# Designing an antibody Fv against a Brevundimonas DUF4160 protein

An arginine on a loop of the target, a DUF4160 domain-containing protein from Brevundimonas, lies where the two chains of this antibody Fv meet. Both chains reach it, through its backbone as well as its side chain. All structures and binding effects here are model predictions, and experiments might show something different.

Target sequence: MPTILQIGPYRFFFYSHEPNEPPHIHVASGRATAKVWTGTVSLARSKGFPAHELGAIIRLVRSNRELFLEAWHDHFGASPNI

Starting Fv: VH: DVQLVESGGGLVQPGGSRKLSCSASGFTFSSNDMHWVRQAPEKGLEWVAYIRSGGDVTYYADTVKGRFTISRDDPKNTLFLQMTSLRSEDTAMYYCVRGKDVGEVNVMDFWGQGTTLTVSS VL: DIVMTQATSSVPVTPGESVSISCRSSKSLTEEPEIIALYWFLQRPGQSPQLLIYRASRRFSGVPDRFSGSGSGTAFTLTISRLEAEDVGVYYCMQDLTDRDTFGAGTKLELK

Numbering runs sequentially along each chain. Antibody residues carry H: (heavy) or L: (light), and unprefixed residues belong to the target. The arginine is Arg31, which forms a salt bridge with L:Asp101. Nearby, H:Arg52 pairs with Glu53, and acidic light-chain residues meet Lys35, Arg45 and Lys47. Each variant is built on and compared with the parent sequence, meaning the best design so far.

## The Gly48 backbone

L:D99Y replaces an aspartate in CDR-L3 that hydrogen bonds to the backbone of Gly48. In this variant, predicted recognition of the target is poorer than in the parent sequence. The tyrosine cannot be placed with confidence, so its contacts are unknown, but a large ring may not fit so close to the target's main chain.

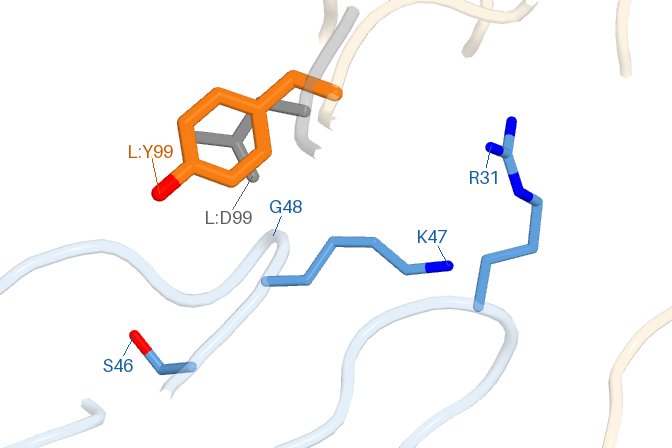
L:D99Y near Arg31, Lys47 and Gly48, with the old side chain gray, the new one orange and target residues blue. In every panel, a dashed line is a polar contact in that particular model; a bond that most other predictions lack is treated as absent in the text.

L:D99N swaps the same Gly48-bonded aspartate for its amide. In silico, this should not alter affinity, and the parent sequence stays. Asparagine keeps the hydrogen bond, suggesting that shape and polarity matter more here than charge.

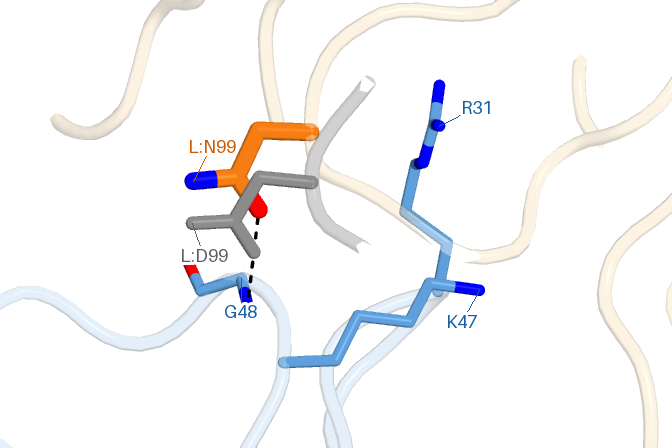
L:D99N with Arg31, Lys47 and Gly48.

## Tyr15 and the loops bearing Arg31 and Pro50

H:N106Y/L:E34D changes both chains. H:Asn106, in CDR-H3, rests on Gly30 and Arg31. L:Glu34, in CDR-L1, touches Met1 and Tyr15 and hydrogen bonds to Ser16 and His17. Checked in silico, the pair looks like an upgrade, and it becomes the parent sequence. H:Tyr106 covers the same residues as before, while L:Asp34 only grazes His17 and L:Glu31 trades Arg45 for Lys47. A ring may cover the Arg31 loop more fully, but this variant cannot separate the two edits.

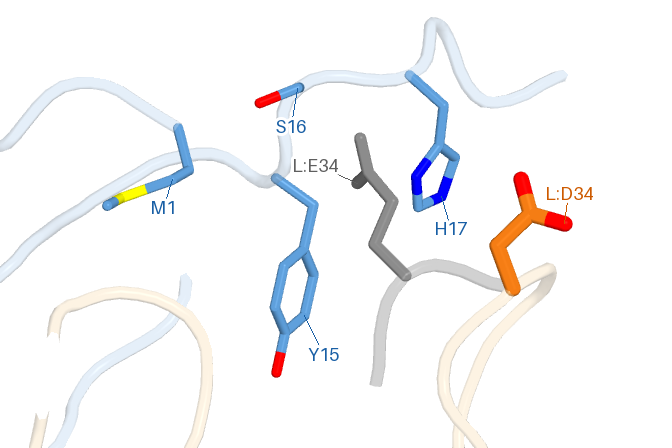
The L:E34D edit with Met1, Tyr15, Ser16 and His17.

L:I35A trims a CDR-L1 isoleucine that lies against Tyr15. The edit seems to help predicted binding greatly and is carried forward. Alanine still touches Tyr15, L:Glu31 returns from Lys47 to its salt bridge with Arg45, and H:Glu104 reaches Arg11. The branched side chain probably crowded this spot, whereas a methyl group lets the loop settle.

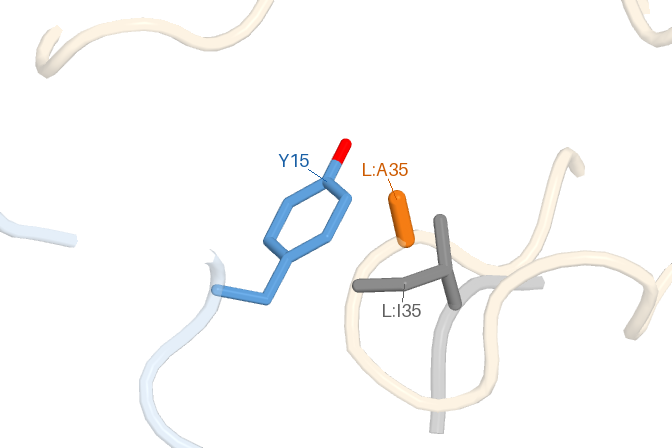
L:I35A beside Tyr15.

H:V57S puts a hydroxyl in place of the CDR-H2 valine that sits on Pro50. Versus the parent sequence, it is predicted to bind worse. Serine gives up Pro50 for a hydrogen bond to the Gly48 backbone, and H:Arg52 gains contacts with Ser29 and Phe49. These apparently do not repay the lost nonpolar contact with the proline ring.

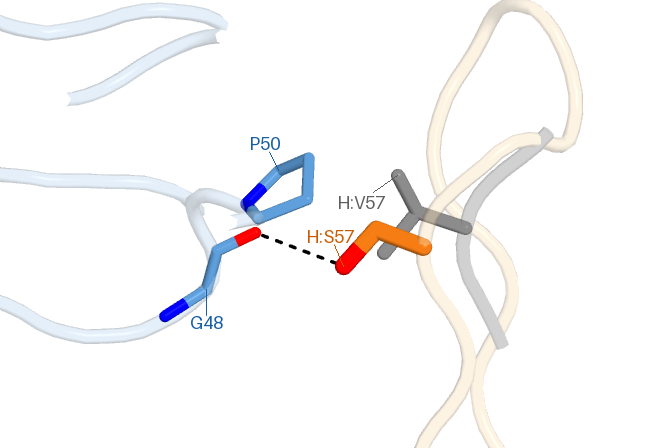
H:V57S with Gly48 and Pro50.

H:Y106R replaces the tyrosine covering Gly30 and Arg31. Modelled recognition of the target is far poorer than in the parent sequence. No reliable placement emerges for the new arginine. Repulsion from Arg31, together with loss of the ring, is a plausible cause.

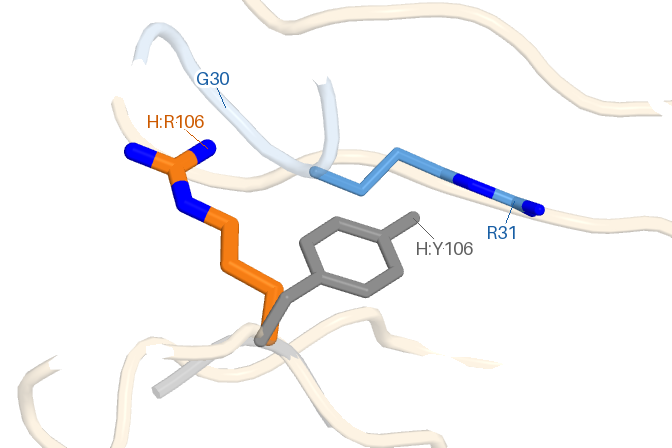
H:Y106R with Gly30 and Arg31.

## Around Met1, Arg31 and Glu53

H:E104V/L:D99N replaces the CDR-H3 glutamate lying against Met1 and Arg11, along with the aspartate bonded to Gly48. In silico, the pair should leave affinity about where it is, and it is not kept. Valine adds contact with Phe13 and asparagine holds Gly48, but H:Asp33 loses its hydrogen bond to the Arg31 backbone. Since L:D99N was neutral in an earlier parent, H:104 probably does not need its charge either.

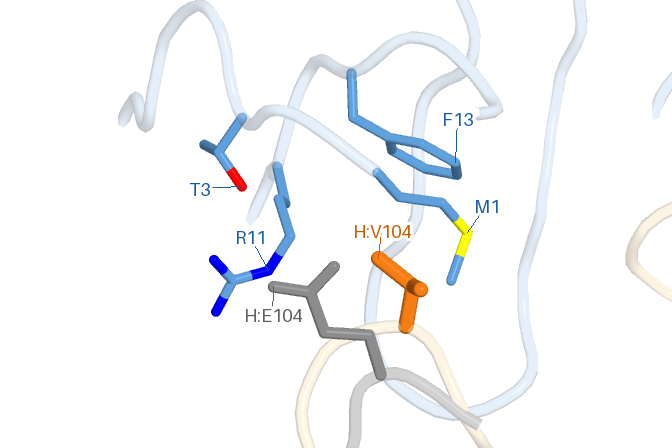
The H:E104V edit with Met1, Thr3, Arg11 and Phe13.

L:R100E reverses the charge of a CDR-L3 residue that only brushes Arg31. Checked in silico, it looks like a wash and is set aside. Glutamate is just as marginal a contact, probably too far away to exploit the opposite charge.

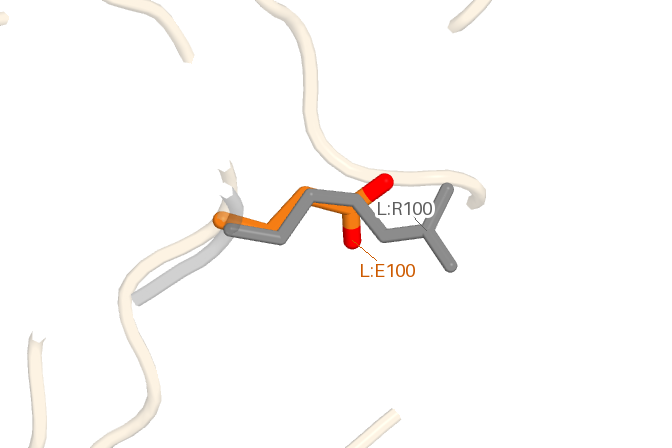
L:R100E, with no target residue close enough to be drawn.

H:D56N neutralizes a CDR-H2 aspartate that sits near the similarly charged Glu53. The edit seems not to matter for predicted binding, so the parent sequence stands. Asparagine makes no lasting contact, though H:Arg52 gains a hydrogen bond to the Gly48 backbone. The repulsion was perhaps mild, with H:Arg52 nearby to offset it.

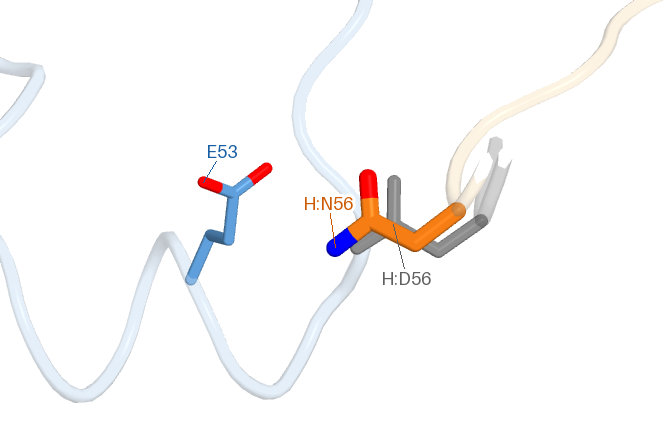
H:D56N near Glu53.

L:R55K changes a CDR-L2 arginine in glancing contact with Met1 and Tyr15. Versus the parent sequence, the variant is expected to bind worse. Lysine has no stable contact with the target, and H:Glu104 leaves Arg11 as H:Asp101 pairs with it. These small shifts do not clearly explain the decline.

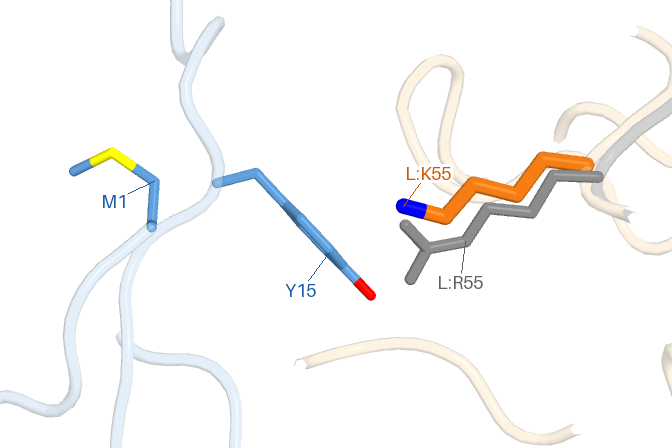
L:R55K with Met1 and Tyr15.

## The basic patch and the CDR3 loops

L:E32D shortens a CDR-L1 glutamate that lies against Tyr15, His26 and Arg45 and forms salt bridges with Lys35 and Arg45. In this variant, computed recognition is poorer than in the parent sequence. Aspartate keeps only Arg45, and neighboring L:Glu31 loses its packing and backbone hydrogen bond there. The charge is unchanged, so reach is the likely issue: glutamate's extra methylene lets it span both basic residues.

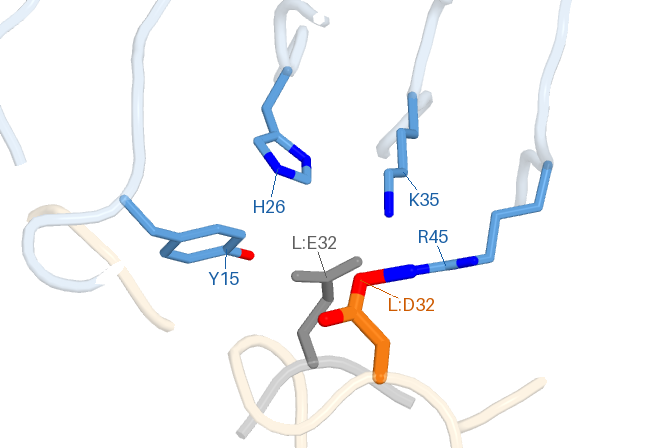
L:E32D with Tyr15, His26, Lys35 and Arg45.

H:G103L adds a side chain to a CDR-H3 glycine with no persistent target contact. In silico, it should not change affinity, and it is not adopted. Leucine finds no partner either, so its added nonpolar surface seems to go unused.

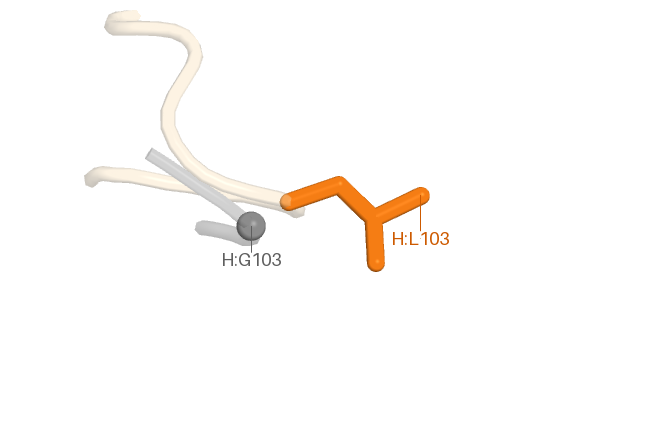
H:G103L, with no target residue within drawing range.

L:D96N/L:D99S removes two acids from CDR-L3. L:Asp96 holds Lys47 through a salt bridge and a backbone hydrogen bond, and L:Asp99 bonds to Gly48. Checked in silico, this looks like a major downgrade. L:Asn96 keeps only the backbone bond, L:Ser99 bonds through its backbone to Arg31 and loses Gly48, and L:Glu31 loses its Arg45 salt bridge. Weaker pairing with the basic patch is a likely cause, though the blame cannot be divided here.

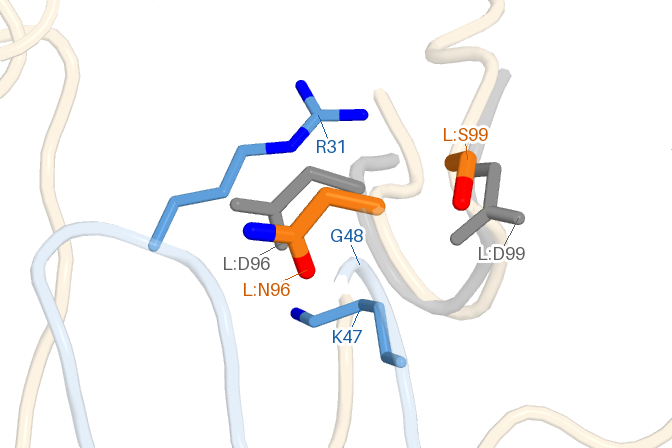
L:D96N/L:D99S with Arg31, Lys47 and Gly48.

L:L97Y enlarges a CDR-L3 leucine that just reaches Lys47. The edit seems to hurt predicted binding. Tyrosine leans on Arg45, while L:Glu32 loses its salt bridge and L:Glu31 its backbone hydrogen bond to that residue. The ring appears to displace better partners.

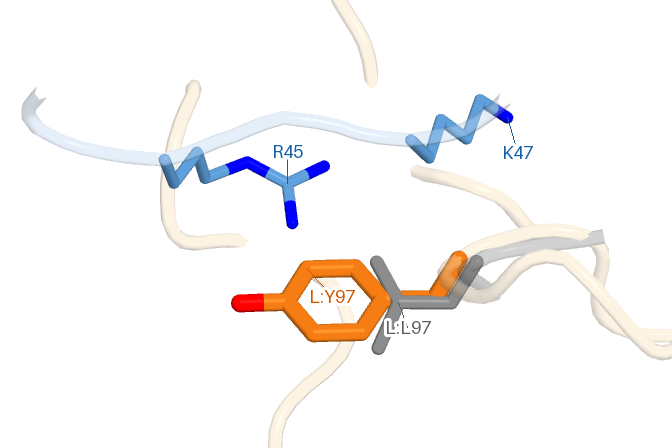
L:L97Y with Arg45 and Lys47.

## Arg31 and the surrounding loops

H:Y50V shrinks a CDR-H2 tyrosine that presses on Arg31. Versus the parent sequence, it is predicted to bind better, and it becomes the new parent. Valine still touches Arg31, and H:Arg52 now lies against Arg31 and Ala32 and hydrogen bonds to the Gly48 backbone. H:Asp56 no longer crowds Glu53, although L:Thr98 loses its backbone bond to Arg31. Removing the ring probably makes room for CDR-H2 to close in.

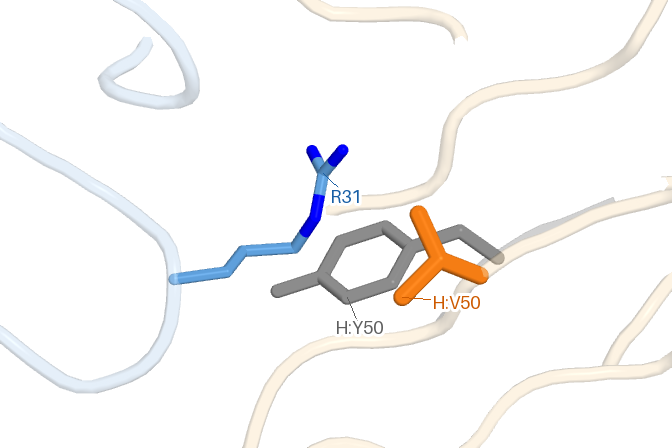
H:Y50V beside Arg31.

H:D101E/L:L97Y lengthens a CDR-H3 aspartate that touches Gly30 and hydrogen bonds to its backbone, and again replaces the leucine near Lys47. Predicted recognition is poorer than in the parent sequence. H:Glu101 trades the hydrogen bond for a salt bridge with Arg11. L:Tyr97 only skims Arg45 and Lys47, and L:Glu31 again loses its backbone bond to Arg45. L:L97Y was unfavorable alone and may explain the result, leaving the effect of H:D101E uncertain.

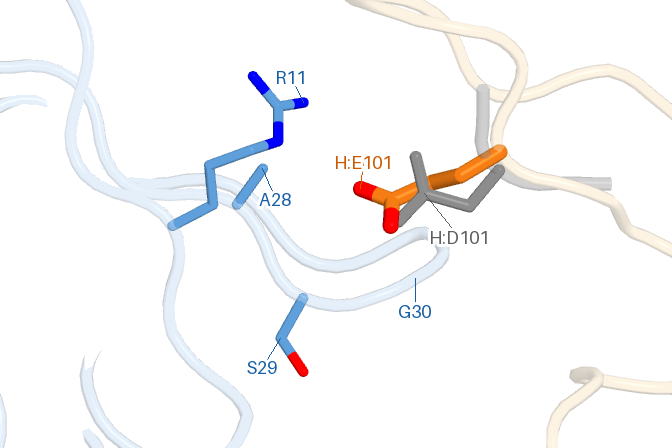
The H:D101E edit with Arg11, Ala28, Ser29 and Gly30.

L:D34E restores the original glutamate where aspartate now contacts Tyr15 and His17 and bonds to the His17 backbone. In silico, this should not alter affinity, and aspartate stays. Glutamate touches Tyr15 and Ser16 and bonds to the backbones of Ser16 and His17. Either acid seems to serve, which suggests that H:N106Y supplied the gain in the earlier pair, although the parent has changed since.

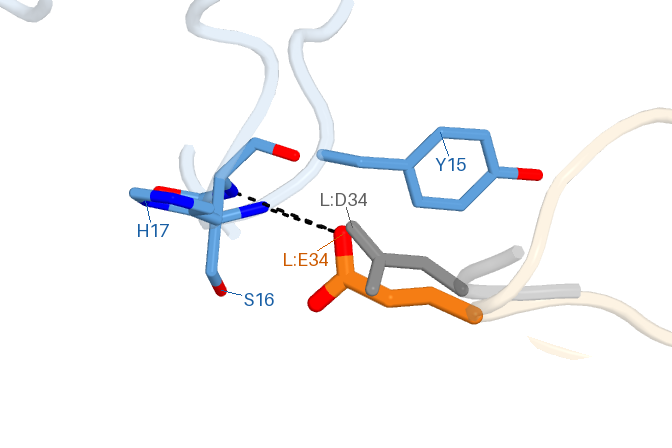
L:D34E with Tyr15, Ser16 and His17.

L:D99S, now alone, replaces the aspartate that bonds to the Gly48 backbone and, through its own backbone, to Arg31. Checked in silico, it looks like a downgrade. Serine keeps both hydrogen bonds, so the contacts do not explain the loss. Because asparagine was tolerated, size may matter more than charge. The paired variant fared far worse, hinting that L:D96N added a cost of its own.

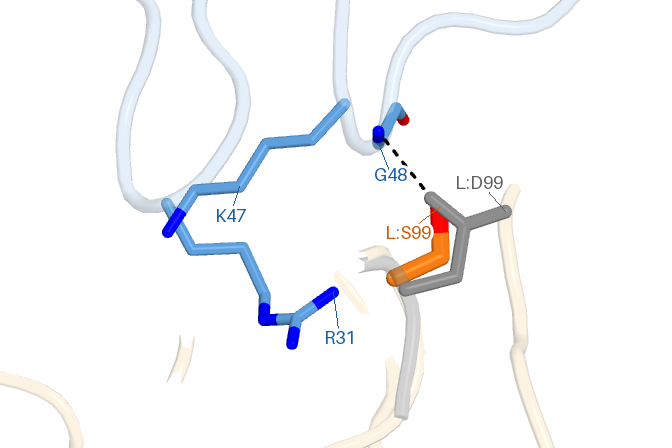
L:D99S with Arg31, Lys47 and Gly48.

## What the target wants from a binder

The best design carries H:Y50V/H:N106Y/L:E34D/L:I35A. It is predicted to bind far better than the starting Fv, with a confidently modelled interface.

Final Fv: VH: DVQLVESGGGLVQPGGSRKLSCSASGFTFSSNDMHWVRQAPEKGLEWVAVIRSGGDVTYYADTVKGRFTISRDDPKNTLFLQMTSLRSEDTAMYYCVRGKDVGEVYVMDFWGQGTTLTVSS VL: DIVMTQATSSVPVTPGESVSISCRSSKSLTEEPDAIALYWFLQRPGQSPQLLIYRASRRFSGVPDRFSGSGSGTAFTLTISRLEAEDVGVYYCMQDLTDRDTFGAGTKLELK

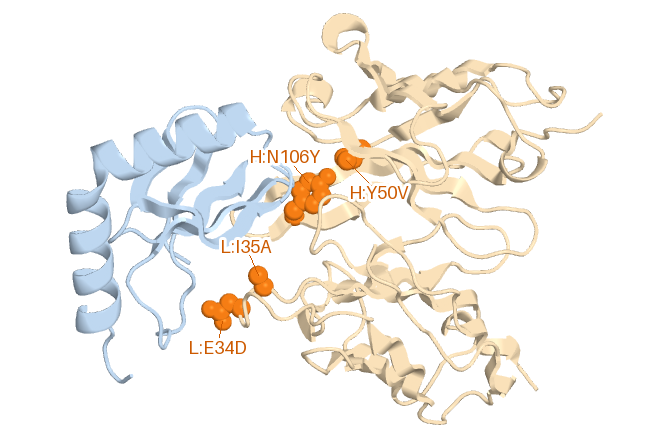
The final complex, with the target pale blue, the binder pale orange and side chains that differ from the start as orange spheres.

Around Arg31, the predictions favor tyrosine at H:106 and a compact valine at H:50, which appears to let H:Arg52 approach while still pairing with Glu53. H:Asp33, H:Asp101 and L:Asp101 also hold this loop in the final model, though none is tested alone. Nearby, Pro50 prefers a nonpolar partner at H:57, and Gly48 suits aspartate or asparagine at L:99.

At Lys35, Arg45 and Lys47, the predictions favor acids with the right reach: glutamate at L:32, an undisturbed L:Glu31, and probably aspartate at L:96. Against Tyr15 they favor alanine at L:35, with either acid at L:34 and arginine over lysine at L:55. H:56, H:103, H:104 and L:100 tolerate the substitutions tried, without predicted gain.

The predictions argue against a positive charge at H:106, tyrosine at L:97 or L:99, serine at H:57 or L:99, and a shorter acid at L:32. On this surface, making room for existing partners tends to fare better than adding a contact that displaces one.